The target is anthranilate synthase: MVEVLVIDNIDSFVYNLVQYIGELGAKPKVKINDISIEKIKTLNPEKIVISPGPGRPENAGNIIKIIQEFGPKIPILGVCLGHQGIAVAFDGTVGLSKNLMHGKVSVIKHDGKGIFKGIKNPFEGTRYHSLVVEEETLPDCFEVSARAIDEFEEIMAMRHKDFPIKGVQFHPESILTEEGKKIIKNFLDGE

The starting antibody Fv, its heavy chain (HC) and light chain (LC) each numbered sequentially, is: VH: QVQLVQSGAEVKKPGASVKVSCKASGYDSDIMFINWMRQAPGQGLEWMGWIVDNPDRTKYADKFQGRVTFTLDTSISTAYMELSRLRSDDTAVYYCARRGEGITVIAYWGQGTLVTVSS VL: DVVMTQSPLSLPVTLGQPASISCRSSQSLNDYFGPRYLHWYLQKPGQSPQLLIYKVSNRASGVPDRFSGSGSGTDFTLKISRVEAEDVGVYYCMQGLGSIYTFGQGTKLEIK

This is the structural model for those sequences.
Amino acid sequence: MVEVLVIDNIDSFVYNLVQYIGELGAKPKVKINDISIEKIKTLNPEKIVISPGPGRPENAGNIIKIIQEFGPKIPILGVCLGHQGIAVAFDGTVGLSKNLMHGKVSVIKHDGKGIFKGIKNPFEGTRYHSLVVEEETLPDCFEVSARAIDEFEEIMAMRHKDFPIKGVQFHPESILTEEGKKIIKNFLDGE
Amino acid sequence: QVQLVQSGAEVKKPGASVKVSCKASGYDSDIMFINWMRQAPGQGLEWMGWIVDNPDRTKYADKFQGRVTFTLDTSISTAYMELSRLRSDDTAVYYCARRGEGITVIAYWGQGTLVTVSS
Amino acid sequence: DVVMTQSPLSLPVTLGQPASISCRSSQSLNDYFGPRYLHWYLQKPGQSPQLLIYKVSNRASGVPDRFSGSGSGTDFTLKISRVEAEDVGVYYCMQGLGSIYTFGQGTKLEIK
């Protein structure tokens, strides 16, 4: 059974994420984002999931340090704020979304690889964010794996080219996200 | 209306430094993200790098690494470019620029600042 | 760094005739979803550069429809269907791959 550390960024919906991880046969353990690097080493998780949350990723407890320390070694999935934290951890930036779609559904295209294997393309995904990863500063170590289908084509997912690090801007834990549970399953299965 | 207004022309001697300012106004953005370019007389455009706040990040083109420093003063919406150890081949018009509204590509340019380096 | 090569460097054109400018990159400017990281600028005499075409084929606001961009991979083209006097200036392609920007050498368009 896969032991998954869930870093909670004080997110109103973190229980949906934890519930899906548990239903998929993994063993989630939830810790608030101020958890120390030493405590995580003691927990020795097989995977790390970083939750959504309010505000800017650089102010979200220790998530930048967690990503930098463990990302080269342990698979990490970042969701919304967690996704943004992944970009910042590698010297990227975040800025205002051109489409302010709080609580709305976007149509998302993807590359059919990794966490997107066997996922409907395009699919509808829920967006709760005012911030997005800025493409103009996106570190070269990332490749874009999904984009919104609209005139702005904002980044909706990315993965690190060398490390087992993936981020999604949309909310796979939302009931309104098509095949969101399957995306989480793909991550847990090592995709 | 988006505007980028740069400081005036400068004449410098070799070995000196120059600091060009770029005041931004008239746009809705949560971040201040400024690119710097230059254009030597009769030559093409050359990208020097960019600076952004929140969080503070800089990227310098390899050619200028170690000689150029970008700074921001967000309280007055002003970016600065300082180029040190000036040489005669640093004579150029220096531009600041930022992306357009609704697009993620450089669209708004300052008027340019001529820096002349001569003995 | 990505090297950008424009052709021709000098383009004298008769008023009302078409013009075509080529831009080649040393690396692909696509992502998985297609061509993306190539843009075109016009610098009119005595002016700052202005955005003309972004993301290969999208006209910037206020740009006439006689301007069009195309291309993929390493080969890109800017076309002007009928050159007007106001089109005089230097045209630059610019790539933005990896958050590093590189300009082509420029193409000087002049009316014969």

All structures and effects described here are computed rather than measured, with each effect drawn from a comparison of predicted interfaces.

## Round 1: HC P55->K

HC P55->K, in CDR-H2, is predicted to be very harmful. The proline rests against target E58, and although lysine might seem a natural partner for that acid, the variant cannot be placed reliably on the target. The proline's compact ring may matter more than a complementary charge. The starting design remains the baseline.

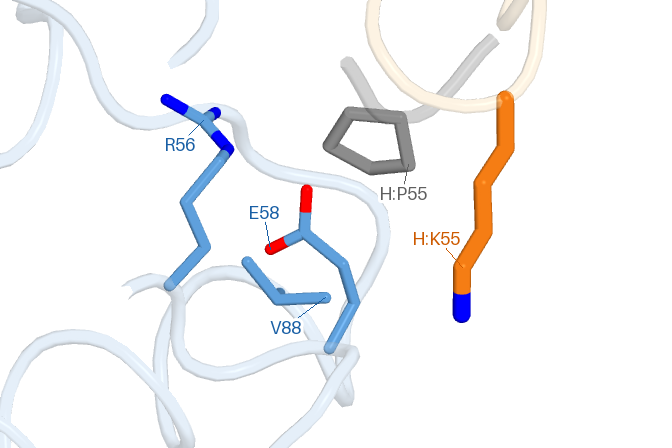
HC P55->K is overlaid on the earlier pose near target R56, E58 and V88, with the old side chain gray, the new one orange and target residues blue. Here and below, any dashes link polar atoms that lie close in one sampled model; the description keeps to bonds found in a majority of the models.

## Round 2: HC I31->Q

In CDR-H1, HC I31->Q is predicted to be harmless but brings no clear gain, and it is not kept. Isoleucine only grazes target V94, G95 and E134, whereas glutamine hydrogen-bonds to E134 and the V94 backbone. Losses elsewhere may offset this: HC D30 stops packing against target L96, and HC V105 loses its backbone hydrogen bond to target E136.

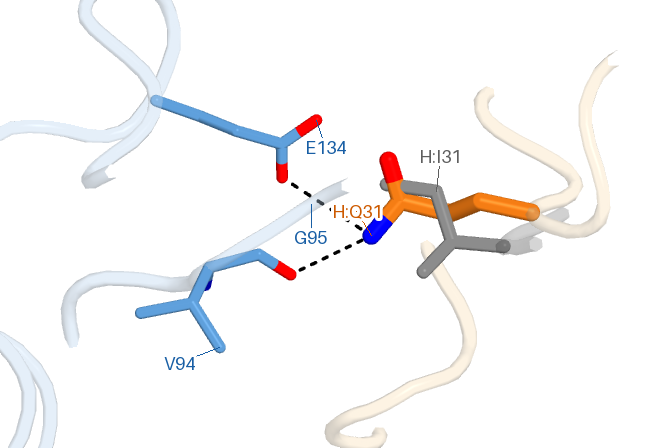
HC I31->Q is shown with target V94, G95 and E134.

## Round 3: LC F33->T

The CDR-L1 mutation LC F33->T is predicted to be severely harmful. Phenylalanine lies across target K109, H110, S145, A146 and R147, and with threonine no dependable binding mode emerges. The small side chain probably cannot cover this broad strand surface.

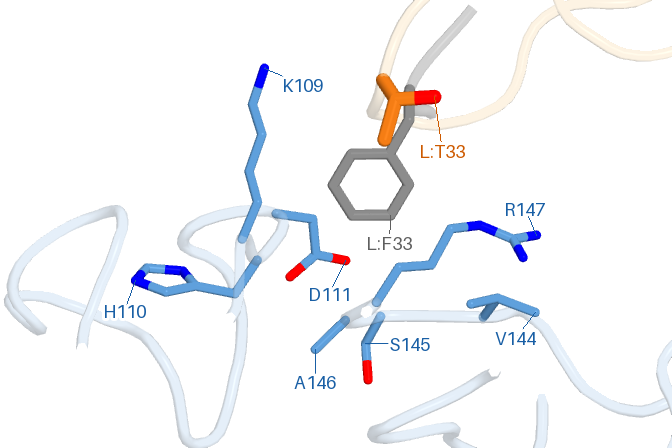
LC F33->T is shown with target K109 to D111 and V144 to R147.

## Round 4: LC Y101->K

LC Y101->K, in CDR-L3, is predicted to be helpful and enters the baseline. Tyrosine hardly reaches target E136, while lysine donates a hydrogen bond to its backbone, and LC Y37 gains one to target R147. A flexible, positive side chain plausibly suits this acidic loop.

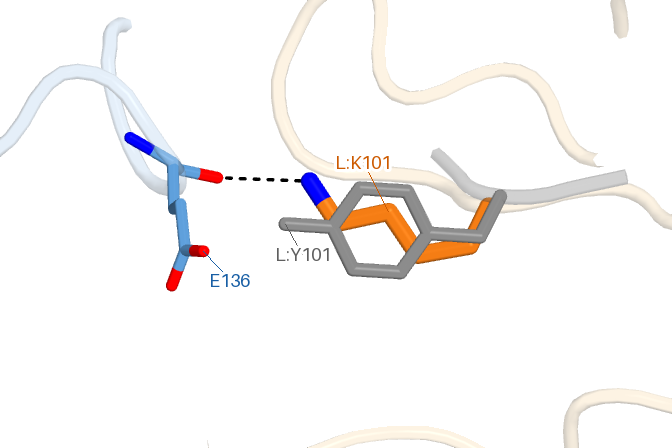
LC Y101->K appears beside target E136.

## Round 5: HC F33->L

For HC F33->L, in CDR-H1, the predicted effect is neutral, and the baseline stands. Leucine packs against target E136 and T137 as phenylalanine does. Surrounding changes seem to cancel: for example, HC N35 gains a hydrogen bond to target E136, while HC T104 and V105 lose their contacts with it.

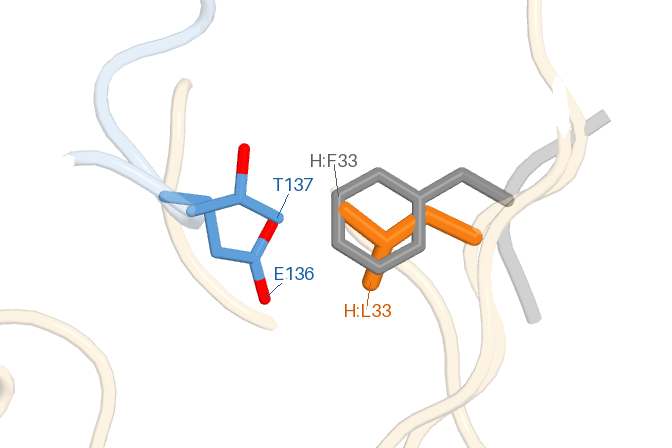
HC F33->L appears beside target E136 and T137.

## Round 6: HC R57->H

In CDR-H2, HC R57->H is predicted to help and is carried forward. Histidine preserves the packing against target D91 and T93 but gives up arginine's hydrogen bond to the target V88 backbone. These contacts alone do not explain the gain.

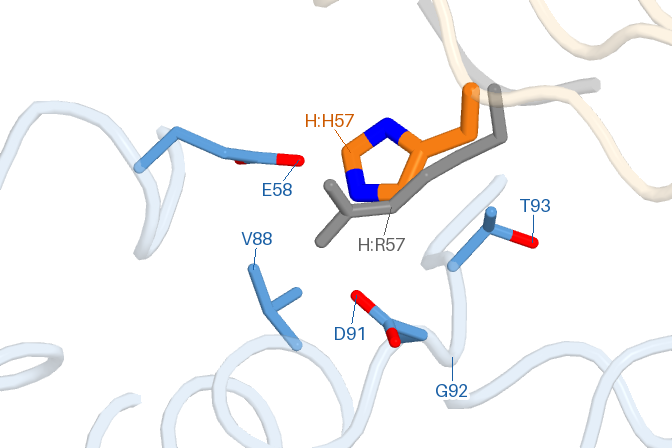
HC R57->H is drawn with target E58, V88 and D91 to T93.

## Round 7: HC P55->E

HC P55->E is predicted to be harmful. The packing against target E58 disappears, glutamate finds no lasting partner, and neighbouring HC N54 loses its backbone hydrogen bond to target R56. Repulsion from E58 may contribute, but since lysine also fares poorly, flexible charged side chains of either sign seem ill suited here.

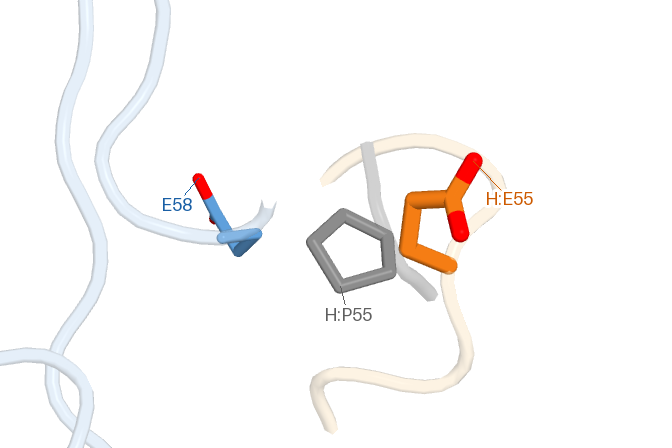
HC P55->E is drawn with target E58.

## Round 8: HC R99->K

The CDR-H3 mutation HC R99->K is predicted to do harm. Arginine forms salt bridges with target E134 and E136, whereas lysine keeps only the first and still sits near the like charge of target K98. HC T104 also loses its packing on E136. Arginine's broad guanidinium group is probably what spans both acids.

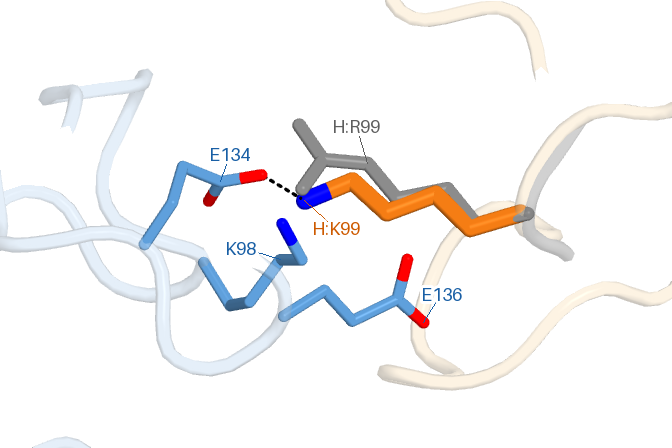
HC R99->K is shown among target K98, E134 and E136.

## Round 9: HC T104->Y and LC R36->T

Together, HC T104->Y in CDR-H3 and LC R36->T in CDR-L1 are predicted to be very harmful. In the baseline, HC T104 touches target E136, and LC R36 forms salt bridges with target E135 and E153. The variant has no trustworthy placement, so added bulk, lost charge or both could be responsible.

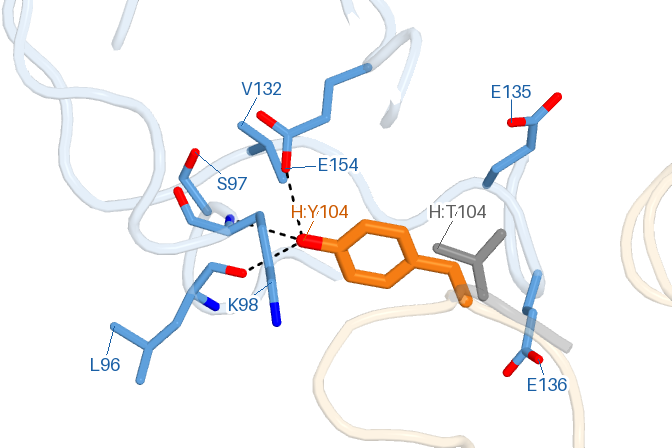
HC T104->Y is shown with nearby target residues, including K98, E135 and E136.

## Round 10: HC F33->Y

HC F33->Y is harmful in the prediction. Both rings pack against target E136 and T137, so the contacts offer no explanation. Since leucine is tolerated, the position may prefer a wholly nonpolar side chain.

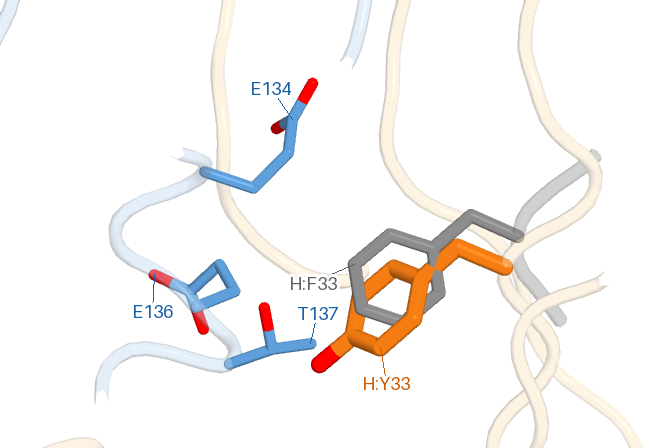
HC F33->Y appears with target E136 and T137.

## Round 11: HC V105->K

In CDR-H3, HC V105->K is predicted to be strongly harmful. Lysine retains the backbone hydrogen bond to target E136, packs against it and adds a salt bridge to target E134. However, HC F33 and T104 both stop packing on E136, with T104 hydrogen-bonding to it instead. The longer side chain may disturb a close fit that is worth more than the new charge pair.

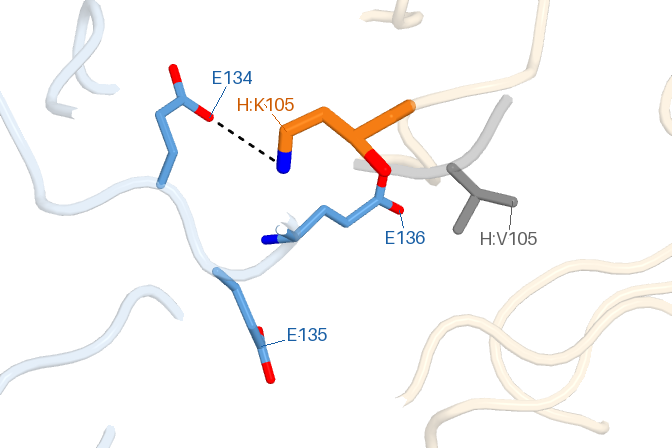
HC V105->K appears with target E134, E135 and E136.

## Round 12: HC I31->Q and LC Y32->S

Combining HC I31->Q with LC Y32->S, in CDR-L1, is predicted to be helpful, and both join the baseline. Glutamine hydrogen-bonds to the target V94 backbone, where isoleucine has no stable contact. Serine exchanges tyrosine's packing on target D111 for a hydrogen bond to the target V144 backbone. Glutamine alone is neutral on an earlier baseline, which hints at a role for serine, but serine is never tested separately.

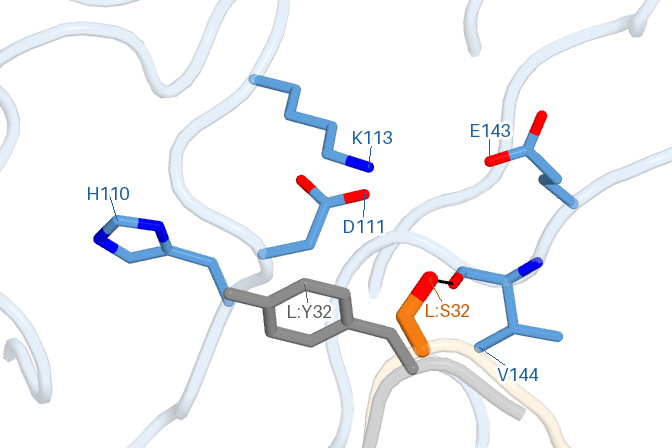
LC Y32->S is drawn with target H110, D111, K113, E143 and V144.

## Round 13: HC H57->R

The reversion HC H57->R is predicted to be harmful, in agreement with round 6. In this baseline, histidine hydrogen-bonds to the target D91 backbone, while arginine reaches the target V88 backbone instead. Both pack against target D91 and T93. The compact ring apparently fits better, even though the arginine variant gains contacts at HC P55 and LC S99.

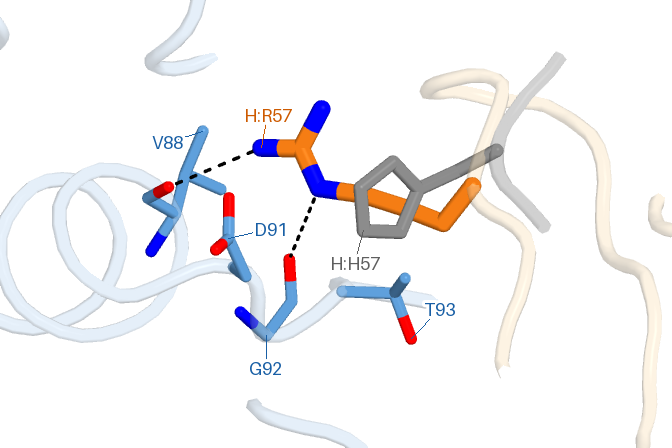
HC H57->R is drawn with target V88, D91, G92 and T93.

## Round 14: HC P55->Y

HC P55->Y is predicted to be helpful and is retained. Tyrosine keeps the packing on target E58 and adds a hydrogen bond to target N59. Nearby, HC H57 now hydrogen-bonds to target E58 and HC W50 meets target T93, although HC N54 and V105 lose their backbone hydrogen bonds to the target. Taken with the lysine and glutamate variants, this suggests a preference for an uncharged ring.

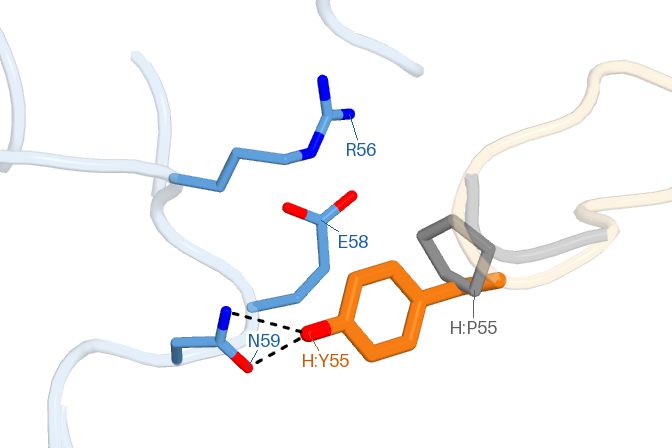
HC P55->Y is shown beside target R56, E58 and N59.

## Round 15: HC D30->S and LC Y37->A

The pairing of HC D30->S in CDR-H1 with LC Y37->A in CDR-L1 is predicted to be very harmful. HC D30 rests on target L96, and LC Y37 hydrogen-bonds to target E135 and R147 while packing against the former. Neither smaller replacement maintains a contact, and the cost cannot be apportioned between them.

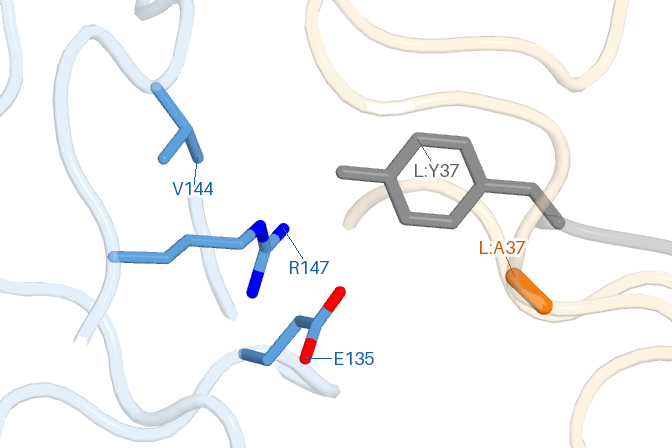
LC Y37->A is shown beside target E135, V144 and R147.

## Round 16: HC N54->D and LC F33->Y

When HC N54->D in CDR-H2 accompanies LC F33->Y, the predicted effect is highly harmful. Aspartate gains a salt bridge to target R56. Tyrosine hydrogen-bonds to the backbone of target K109 and H110 but loses phenylalanine's packing on target S145 and A146. That loss would fit the sensitivity seen in round 3, though neither mutation is isolated here.

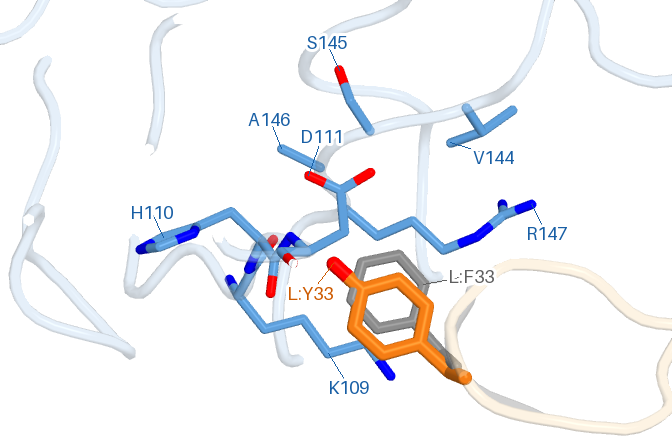
LC F33->Y appears with target K109 to D111 and V144 to R147.

## Round 17: HC F33->S and LC R36->Y

HC F33->S and LC R36->Y are jointly predicted to be very harmful. The first removes a ring lying against target E134, E136 and T137, and the second removes the charge that pairs with target E135 and E153. No reliable complex is predicted, and either loss could be the cause.

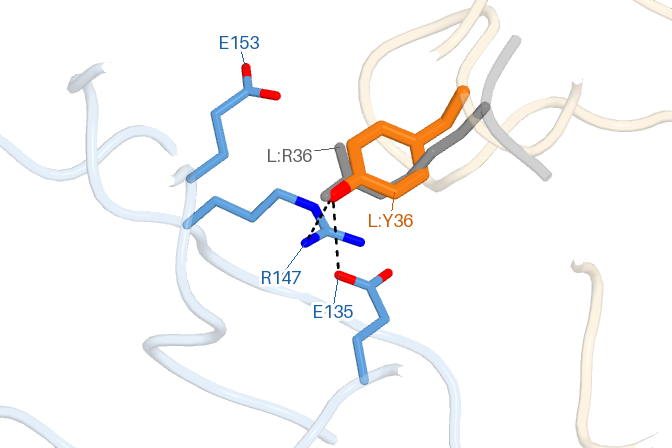
LC R36->Y appears with target E135, R147 and E153.

## The resulting design and the target's preferences

The best design of the series is the baseline from round 14: VH: QVQLVQSGAEVKKPGASVKVSCKASGYDSDQMFINWMRQAPGQGLEWMGWIVDNYDHTKYADKFQGRVTFTLDTSISTAYMELSRLRSDDTAVYYCARRGEGITVIAYWGQGTLVTVSS VL: DVVMTQSPLSLPVTLGQPASISCRSSQSLNDSFGPRYLHWYLQKPGQSPQLLIYKVSNRASGVPDRFSGSGSGTDFTLKISRVEAEDVGVYYCMQGLGSIKTFGQGTKLEIK

It carries HC I31->Q, P55->Y and R57->H with LC Y32->S and Y101->K. Its interface is modelled with confidence and is predicted to be far better than that of the start.

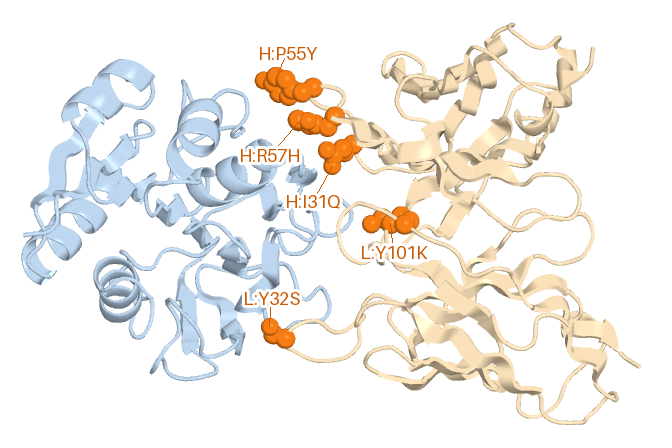
The final complex is shown with the target pale blue, the binder pale orange and side chains that differ from the start as orange spheres.

The predictions favor a binder that surrounds the target's acidic E134 to E136 loop, with arginine at HC 99, lysine at LC 101 and a nonpolar phenylalanine or leucine at HC 33. They also favor phenylalanine at LC 33 to cover the target strands around K109 and A146. LC R36 and Y37, which engage target E135, appear worth keeping, although that evidence comes only from paired mutations. In CDR-H2, tyrosine at HC 55 and histidine at HC 57 best suit target E58, N59 and T93. Glutamine at HC 31 and serine at LC 32, both able to hydrogen-bond to target backbone, are favored as a pair.

The predictions disfavor charged side chains at HC 55, lysine at HC 99 or 105, tyrosine at HC 33 and a small residue at LC 33. An added salt bridge or hydrogen bond is no assurance of a predicted gain on this target, particularly when established packing is lost along with it.